The target is the PB1 domain of the Arabidopsis thaliana CBS domain-containing protein CBSCBSPB2.

Target sequence: VSSFAFKFEDRKGRVQRFNSTGESFEELMSVVMQRCEADSGLQIMYQDDEGDKVLISRDSDLVAAVTFARSLGQKVLRLHLDFT

Starting antibody Fv: VH: EVQLVESGGGLVQPGGSLRLSCAASGFTFSNYEMNWVRQAPGKGLEWVGEIKIKRLSYTTHYAESVKGRFTISRDDSKNSLYLQMNSLKTEDTAVYYCARDDFSDGPDYDSQDGLDPWGQGTTVTVSS VL: DIVMTQTPLSLSVTPGQPASISCKSSQSLLGLGGYTALNWVLQKPGQSPQRLIYELSRRASGVPDRFSGSGSGTDFTLKISRVEAEDVGVYYCMQDLTEPTFGQGTKLEIK

In silico complex, binder last:
């Protein structure tokens, strides 16, 4: 499986990047929570090509998003984080 | 001080081979993806290829113009990046730069993304 | 490959005056998730390239605020509000949405 990357902003507006194969939601959530110093209430979404926020809450959601990005020739996906 | 130093450039005949090295210091080399970029005389910059980190199986990607002829490798124990160039053509004449993809494979609040730093370059001349 | 086209290729500016460099891409640089994968790189005379702007408008550390990047979709602009002698060099736009490609460069000179 080829490599991929996620970009997201932490709570202080700093851009974080996590390189991954894009297959494990648990791994992604763990990294995002650690880098954002979050202890609860975090949702991961991305803005699709129509501007809609799409939730990523499980492996199948993540793989679908990464597959879509790759079909466009892209190697990076920008995430939108919602701290509840 | 974060620093990249290329070496191994020189004069080579068409069809020949040459191996470039890039020595890294001042940062944890194994945590960073690395790139080669070249600049032909009087011309602009052209991306050559990249190599990922160990956790991503050192996967490489290349520009179409060099695919099949050039091979990027790294030795994390020596903080070194390499470019093996085979079947060289006159069009490969350029200054070759190594450049770090400025993000770490761990928490890093100082990374800003993009290619930084760049080395000073090493010159390859392919001429008969 | 995404083709990056810069204009002008050469620019001569009186110190203290503004400068503007255009970059056009052959396809949108809007990445999935809502980011723009457009960068600006400066190569000063006799030096290696250096990062100037990333993600469209974010200045790299140490870059003066007289440099600004803007644009959308396929049309991008680097502006220098007041050109100084240290700004001479060749400016490249670069996309990293896919495999990186560079514009041809714009040489900035002082009149």
């Amino acid at each position: 499986v080829s490599s991929f990357a996620f970009k997201f902003e932490d709570r202080k507006g700093r851009v974080q990047r996590f390189n991954s194969t894009g297959e494990s939601f648990e791994e992604l959530m763990s990294v995002v929570m650690q880098r954002c110093e979050a202890d609860s209430g975090l949702q991961i979404m991305y803005q699709d090509d129509e501007g809609d926020k799409v939730l990523i809450s499980r492996d199948s959601d993540l793989v679908a998003a990464v597959t879509f990005a790759r079909s466009l020739g892209q190697k990076v996906l920008r995430l939108h984080l919602d701290f509840t | 001080e974060v620093q990249l130093v290329e070496s191994g450039g020189g004069l080579v005949q068409p069809g020949g081979s040459l191996r470039l090295s890039c020595a890294a210091s001042g940062f944890t080399f194994s945590n960073y993806e690395m790139n080669w970029v070249r600049q032909a005389p009087g011309k602009g910059l052209e991306w050559v290829g990249e190599i990922k980190i160990k956790r991503l199986s050192y996967t490489t990607h290349y520009a179409e113009s060099v695919k099949g002829r050039f091979t990027i490798s790294r030795d994390d124990s020596k903080n070194s990046l390499y470019l093996q160039m085979n079947s060289l053509k006159t069009e490969d004449t350029a200054v070759y730069y190594c450049a770090r993809d400025d993000f770490s494979d761990g928490p890093d609040y100082d990374s800003q993304d993009g290619l930084d730093p760049w080395g000073q370059g090493t010159t390859v001349t392919v001429s008969s | 490959d995404i083709v990056m086209t810069q204009t002008p290729l050469s620019l001569s500016v009186t110190p203290g005056q503004p400068a503007s460099i255009s970059c056009k891409s052959s396809q949108s640089l809007l990445g999935l998730g809502g980011y723009t994968a457009l960068n600006w790189v400066l190569q000063k005379p006799g030096q290696s390239p250096q990062r100037l702007i990333y993600e469209l408008s974010r200045r790299a550390s140490g870059v003066p605020d007289r440099f600004s990047g803007s644009g959308s979709g396929t049309d991008f602009t680097l502006k220098i509000s007041r050109v100084e002698a240290e700004d001479v060099g060749v400016y490249y736009c670069m996309q990293d949405l896919t495999e990186p490609t560079f514009g041809q460069g714009t040489k900035l000179e002082i009149k």

All structures and binding effects here are computed, not measured.

The first candidate is H:P107I (H: and L: mark the antibody's heavy and light chains, each numbered sequentially; target residues have no prefix). This CDR-H3 proline only grazes Gln34 and Arg35. Benchmarked against the start, the variant ranks slightly higher for predicted binding and becomes the parent sequence, on which further mutations are made. Isoleucine rests against Gln34, perhaps adding a little buried surface.

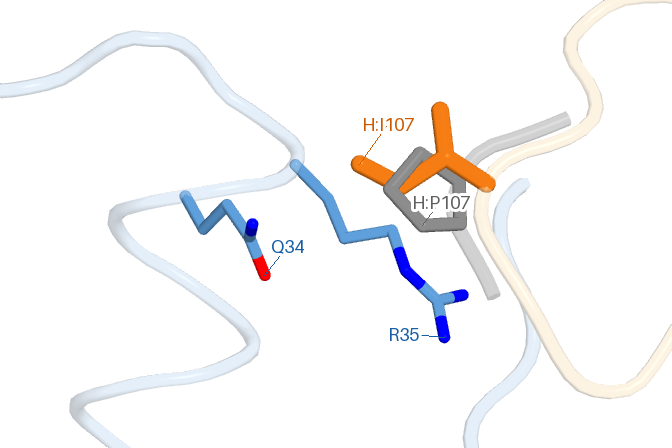
H:P107I beside Gln34 and Arg35, with the old side chain gray, the new one orange and target residues blue. In every panel, a dashed line is a polar contact in that particular model; some don't hold up in repeat predictions, and the text doesn't count them.

Next is H:R55G+H:L56F+L:L32I. In CDR-H2, H:Arg55 hydrogen-bonds to the Asn19 backbone and H:Leu56 covers Ser3, Asn19 and Ser20. In CDR-L1, L:Leu32 nestles among Tyr46, Asp48, Phe68, Ala69 and Leu77, its backbone bonding to Gln74 and Arg78. This binder is predicted to underperform the parent sequence. Glycine makes no lasting contact, phenylalanine misses Ser3, and isoleucine reaches Leu72 but drops the Arg78 bond. Any of these losses could contribute.

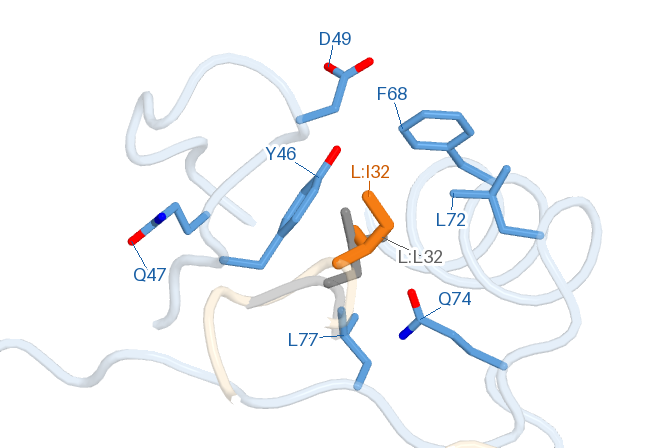
L:L32I among Tyr46, Phe68, Leu72 and Leu77.

H:D110S changes a CDR-H3 aspartate with no stable target contact. If it is engineered in, the target is expected to find an essentially unchanged partner, so the parent sequence stays. Serine is similarly unengaged, which likely explains the tolerance, although L:Glu99 gains a salt bridge to Lys75.

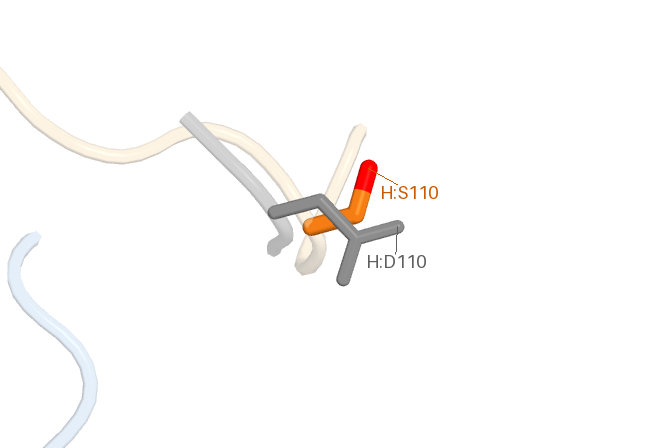
H:D110S, with no target residue close enough to draw.

H:R55F replaces the arginine that bonds to the Asn19 backbone. When it is introduced, predicted binding declines. The ring lies against Ser20 and Thr21, while H:Glu33 and H:Leu56 both let go of Asn19. Phenylalanine's side chain cannot donate a hydrogen bond, and the new contacts apparently fail to compensate.

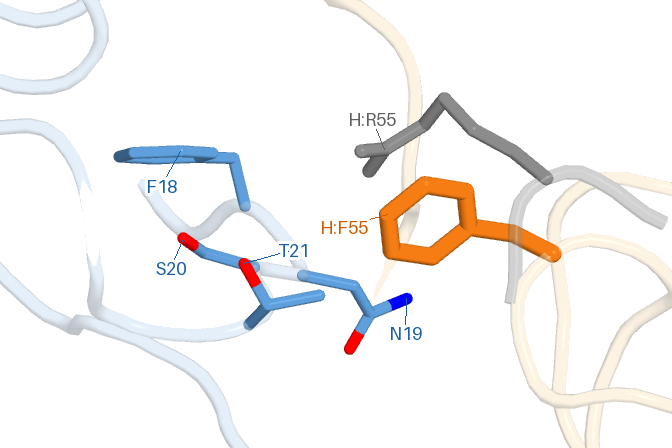
H:R55F near Asn19, Ser20 and Thr21.

H:R55S+L:L32I alters that same hydrogen-bond donor and the leucine lying against Tyr46 and Phe68. Against the parent sequence, it ranks far lower for predicted binding. No reliable bound structure emerges, so contacts cannot explain the drop. Serine may be too short to stand in for arginine, but its effect is not isolated.

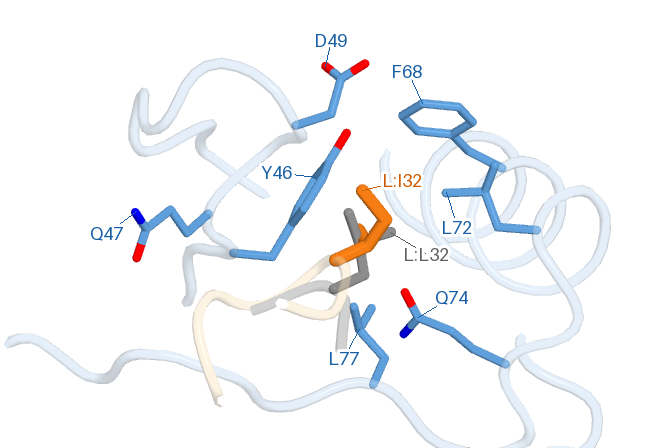
L:L32I with Tyr46, Phe68, Gln74 and Leu77.

H:Y109D replaces a CDR-H3 tyrosine that leans on Arg14. The modelled binder roughly matches the parent sequence and is not kept. Aspartate forms a salt bridge and a backbone hydrogen bond with Arg14, while H:Ile107 leaves Gln34. The polar gains plausibly just offset the lost packing.

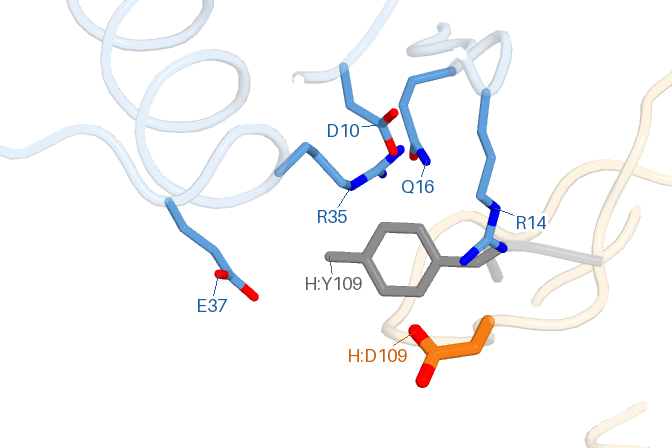
H:Y109D near Arg14, Arg35 and Glu37.

L:E55D shortens the CDR-L2 glutamate paired with Arg78. With it, the target is predicted to find an about equally tight partner, and the parent sequence stands. Aspartate bridges both Lys7 and Arg78, suggesting that either acid can serve this basic patch here.

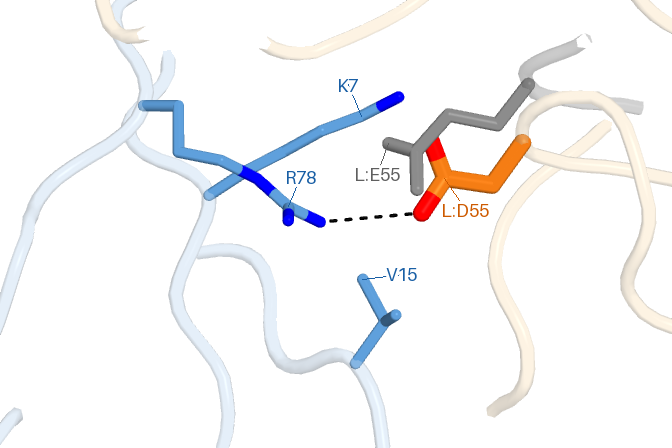
L:E55D with Lys7, Val15 and Arg78.

H:F103Y+L:L32I changes a CDR-H3 phenylalanine resting on Gln16 and Arg17, plus the leucine in the Tyr46 pocket. With both introduced, computed binding probably declines. Tyrosine hydrogen-bonds to Arg35 and the Arg17 backbone, and isoleucine adds Leu72 while losing Asp48. These mostly reasonable contacts do not explain the result.

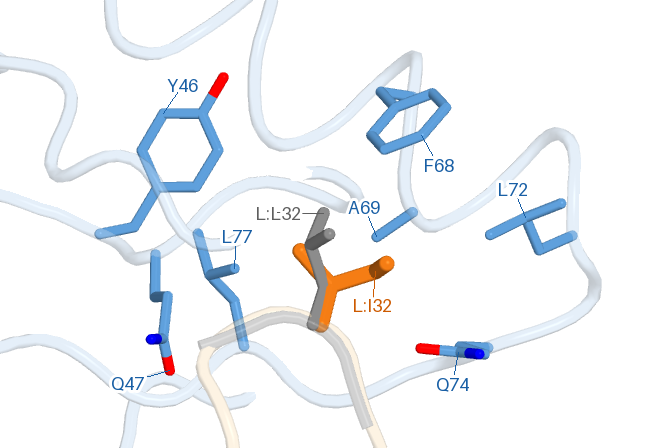
L:L32I surrounded by Tyr46, Phe68, Ala69 and Leu72.

L:L32I+L:Y35F changes the pocket leucine and a nearby CDR-L1 tyrosine, which sits against Val76 and Arg78 and bonds to the Val76 backbone. The pair ranks about level with the parent sequence for predicted binding and is set aside. Isoleucine again trades Asp48 for Leu72, while phenylalanine gives up the hydrogen bond and touches Leu77. Added nonpolar contact may balance what is lost.

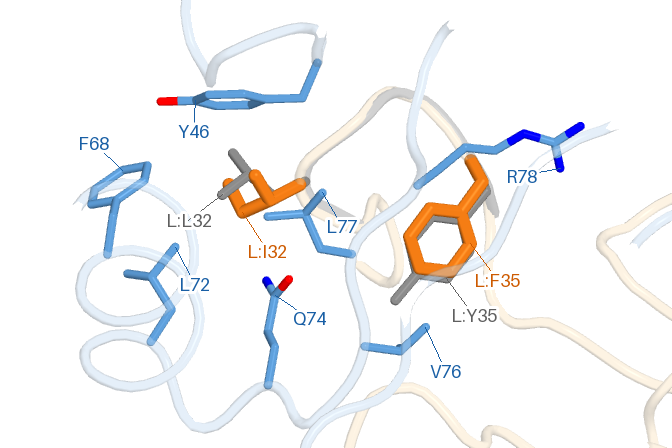
L:L32I+L:Y35F against Tyr46, Leu72, Val76 and Arg78.

H:L56S+L:L32W shrinks the leucine over Ser3, Asn19 and Ser20 and enlarges the one in the Tyr46 pocket. This binder is predicted to fall far short of the parent sequence, and its placement is too uncertain to read contacts from. Tryptophan may overfill the pocket, serine may sacrifice useful packing, or both.

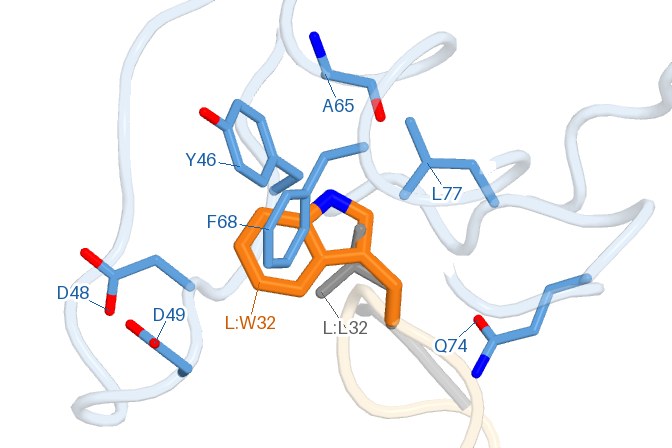
L:L32W near Tyr46, Asp48, Phe68 and Leu77.

H:I107G removes the side chain resting on Gln34. Once it is built in, the target is expected to find much the same partner, so isoleucine stays. Glycine only brushes Arg35, but H:Tyr109 now engages Gln34 and Arg35, possibly making up the difference.

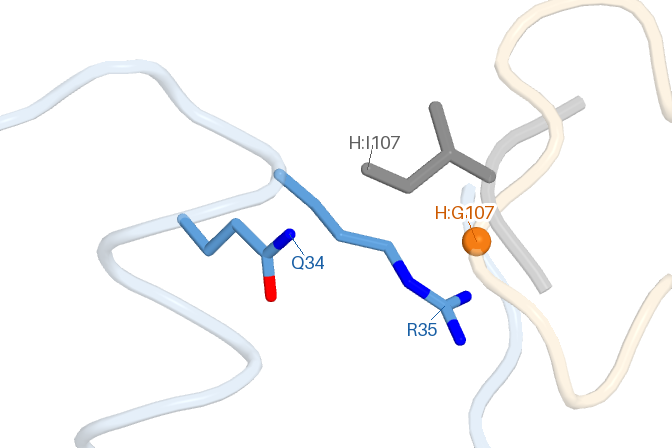
H:I107G beside Gln34 and Arg35.

H:F103Y+H:I107G+H:D110S combines three CDR-H3 mutations, at the phenylalanine on Gln16 and Arg17, the isoleucine on Gln34 and the unengaged aspartate. When they are introduced, predicted binding improves slightly, making this the parent sequence. Tyrosine bonds to Arg35 and the Arg17 backbone, while glycine and serine make little or no contact. The new bonds may help, but H:F103Y is never tested alone, so the credit belongs to the combination.

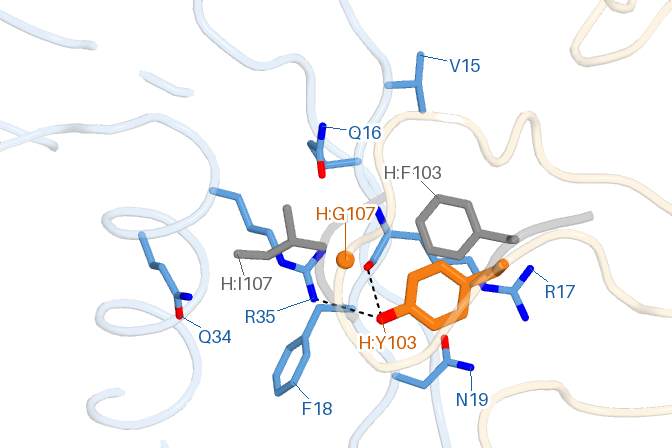
H:F103Y+H:I107G near Arg17, Asn19, Gln34 and Arg35.

L:L32I+L:Y35F returns on this background, where the leucine touches Asp48 and Asp49 along with its nonpolar neighbours, and the tyrosine still bonds to Val76. Benchmarked against the parent sequence, the pair ranks higher for predicted binding and is carried forward. Isoleucine exchanges both aspartates for Leu72, and phenylalanine adds Leu77. Elsewhere, H:Asp105 gains a backbone bond to Arg35 and L:Glu55 a salt bridge to Lys7. A better nonpolar match is plausible, though the earlier tie suggests it depends on CDR-H3.

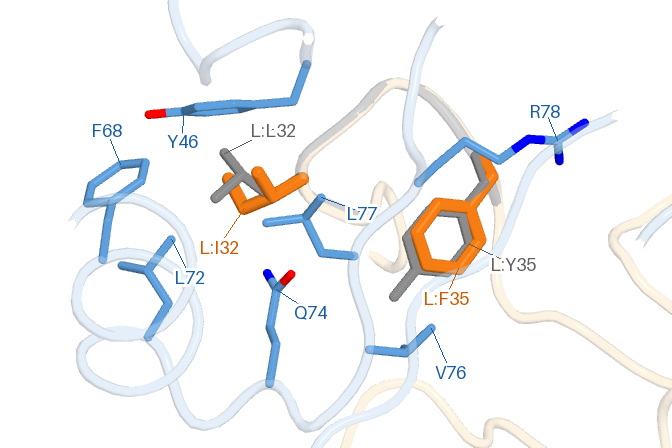
L:L32I+L:Y35F with Phe68, Leu72, Val76 and Leu77.

H:G107Y+L:F35W enlarges the glycine skimming Arg35 and the phenylalanine on Val76, Leu77 and Arg78. The computed binder underperforms the parent sequence. Tyrosine contacts Gln34 and Arg35 and bonds to Glu37, while tryptophan gains Lys7 but loses Leu77. Contacts with Ser3, Arg14 and Lys75 disappear elsewhere, so the combined bulk may shift the antibody's seating.

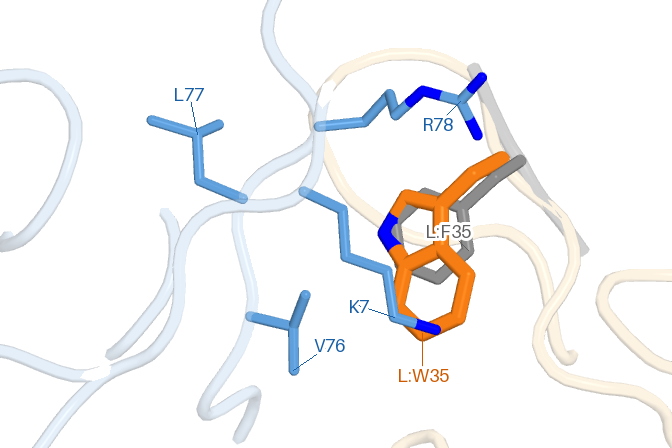
L:F35W among Lys7, Val76, Leu77 and Arg78.

H:D108G removes another CDR-H3 aspartate without a persistent contact. If it is engineered in, the prediction is that the target probably finds a looser partner. The glycine backbone bonds to Gln16, but H:Asp105 releases Arg35 and H:Tyr109 leaves Arg14, hinting at a rearranged loop.

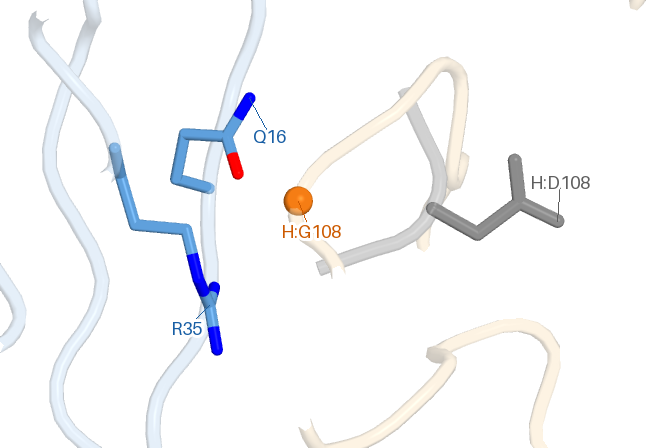
H:D108G near Gln16 and Arg35, with the old binder laid onto the new pose.

L:E55D+L:R58W alters two CDR-L2 residues: the glutamate bridging Lys7 and Arg78, and an arginine that pairs with Glu9, rests on Val15 and sits near the like-charged Arg78. When both are introduced, predicted binding declines sharply. Aspartate holds only Lys7, and tryptophan keeps Val15 but cannot form the Glu9 salt bridge. Since L:E55D alone is tolerated on an earlier background, losing the arginine is the likelier cause, though the two changes may compound.

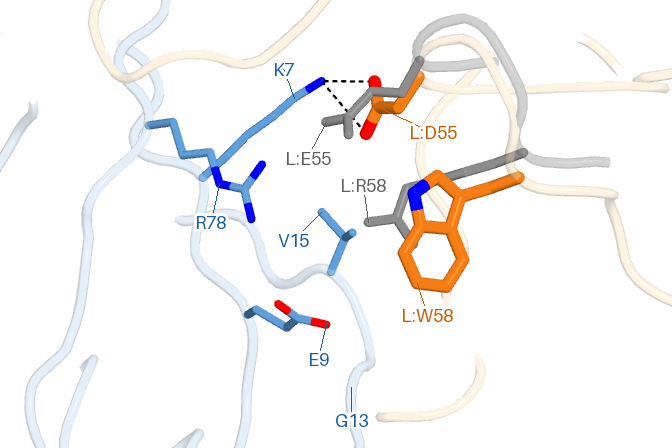
L:E55D+L:R58W near Lys7, Glu9, Val15 and Arg78.

H:D108G+L:P100T changes the free CDR-H3 aspartate again, along with a CDR-L3 proline in marginal contact with Lys75. Compared with the parent sequence, the pair ranks slightly higher for predicted binding and is kept. Glycine hardly meets Gln16 and Arg35, and threonine still only grazes Lys75. Comparison with H:D108G alone points to L:P100T as helpful in this setting, though its contacts do not show why.

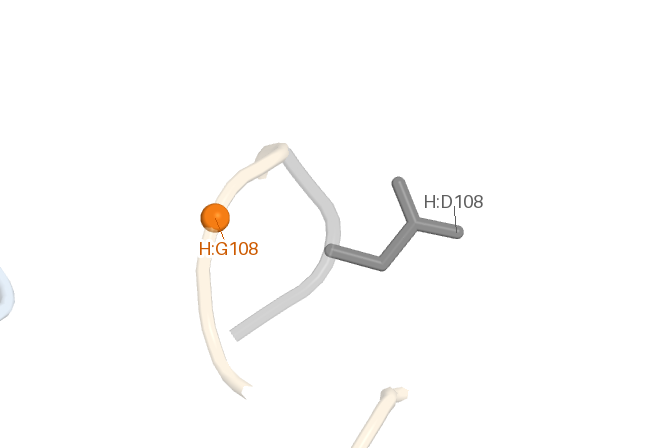
H:D108G, with no target residue within drawing range.

H:D101E lengthens the CDR-H3 aspartate that forms a salt bridge with Arg17. This binder is predicted to slightly outbind the parent sequence and replaces it. Glutamate keeps the bridge, while the L:Gly33 backbone bonds to His80 and L:Phe35 reaches Lys7. The extra methylene may let the ion pair hold as the light chain settles.

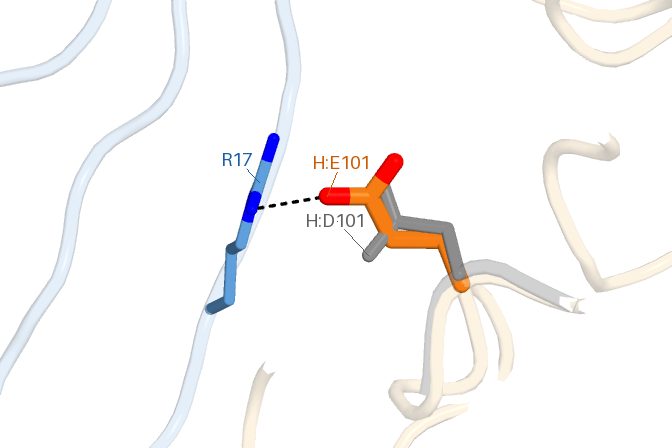
H:D101E beside Arg17.

L:F35Y restores the hydroxyl on the ring touching Lys7, Val76, Leu77 and Arg78. If it is engineered in, the target is expected to find a far looser partner. Tyrosine bonds to Lys7 but loses Leu77 and Arg78, and L:Arg58 loses its salt bridge to Glu9. Satisfying the hydroxyl may pull the ring out of place in this background, although earlier backgrounds accommodate tyrosine.

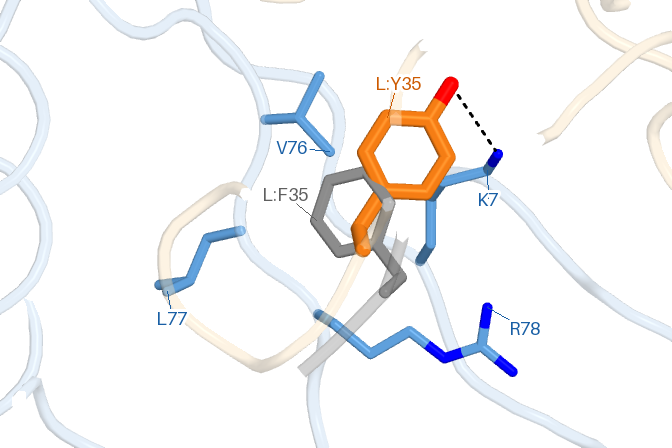
L:F35Y with Lys7, Val76, Leu77 and Arg78.

The best design overall is the candidate that adds H:D101E. It carries H:D101E+H:F103Y+H:P107G+H:D108G+H:D110S+L:L32I+L:Y35F+L:P100T relative to the start and ranks far above it for predicted binding, with a confidently modelled interface.

Final antibody Fv: VH: EVQLVESGGGLVQPGGSLRLSCAASGFTFSNYEMNWVRQAPGKGLEWVGEIKIKRLSYTTHYAESVKGRFTISRDDSKNSLYLQMNSLKTEDTAVYYCAREDYSDGGGYSSQDGLDPWGQGTTVTVSS VL: DIVMTQTPLSLSVTPGQPASISCKSSQSLLGIGGFTALNWVLQKPGQSPQRLIYELSRRASGVPDRFSGSGSGTDFTLKISRVEAEDVGVYYCMQDLTETTFGQGTKLEIK

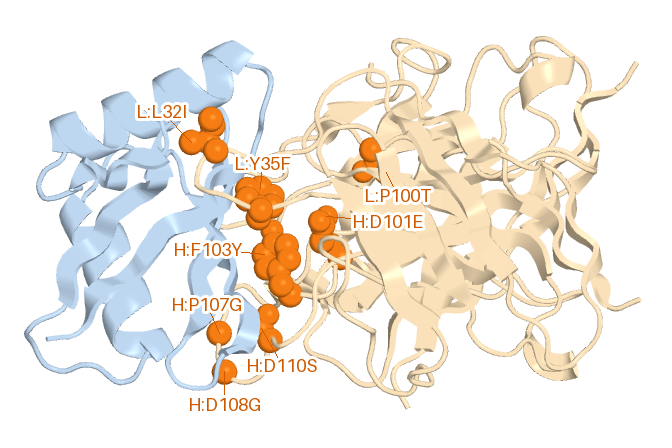
The whole final complex, with the target pale blue, the antibody pale orange and the side chains that differ from the start as orange spheres.

On the light chain, the predictions favor a medium-sized aliphatic residue, L:Ile32, in the pocket formed by Tyr46, Phe68, Ala69, Leu72 and Leu77, together with the plain aromatic ring of L:Phe35 over Val76, Leu77 and Arg78. That pair pulls ahead only after CDR-H3 has changed, and CDR-L1 backbone bonds to Gln47, Gln74, Arg78 and His80 accompany it. Candidates with tryptophan at either position fare worse, though each carries another mutation, and tyrosine in place of L:Phe35 is strongly disfavored in the final setting.

Around that nonpolar patch, the predictions favor complementary charges: acids at H:Glu101, H:Asp113 and L:Glu55 for the basic Arg17, Lys7 and Arg78, and L:Arg58 for Glu9. Near Asn19, they favor the long hydrogen-bond donor H:Arg55, supported by polar H:Glu33, aliphatic H:Leu56 and aromatic H:Tyr103. Small residues suit the lightly engaged heavy-chain positions 107, 108 and 110, but help only in combinations. Avoid replacing H:Arg55, H:Leu56 or L:Arg58, since every candidate that does so, alone or with other mutations, is predicted to bind worse.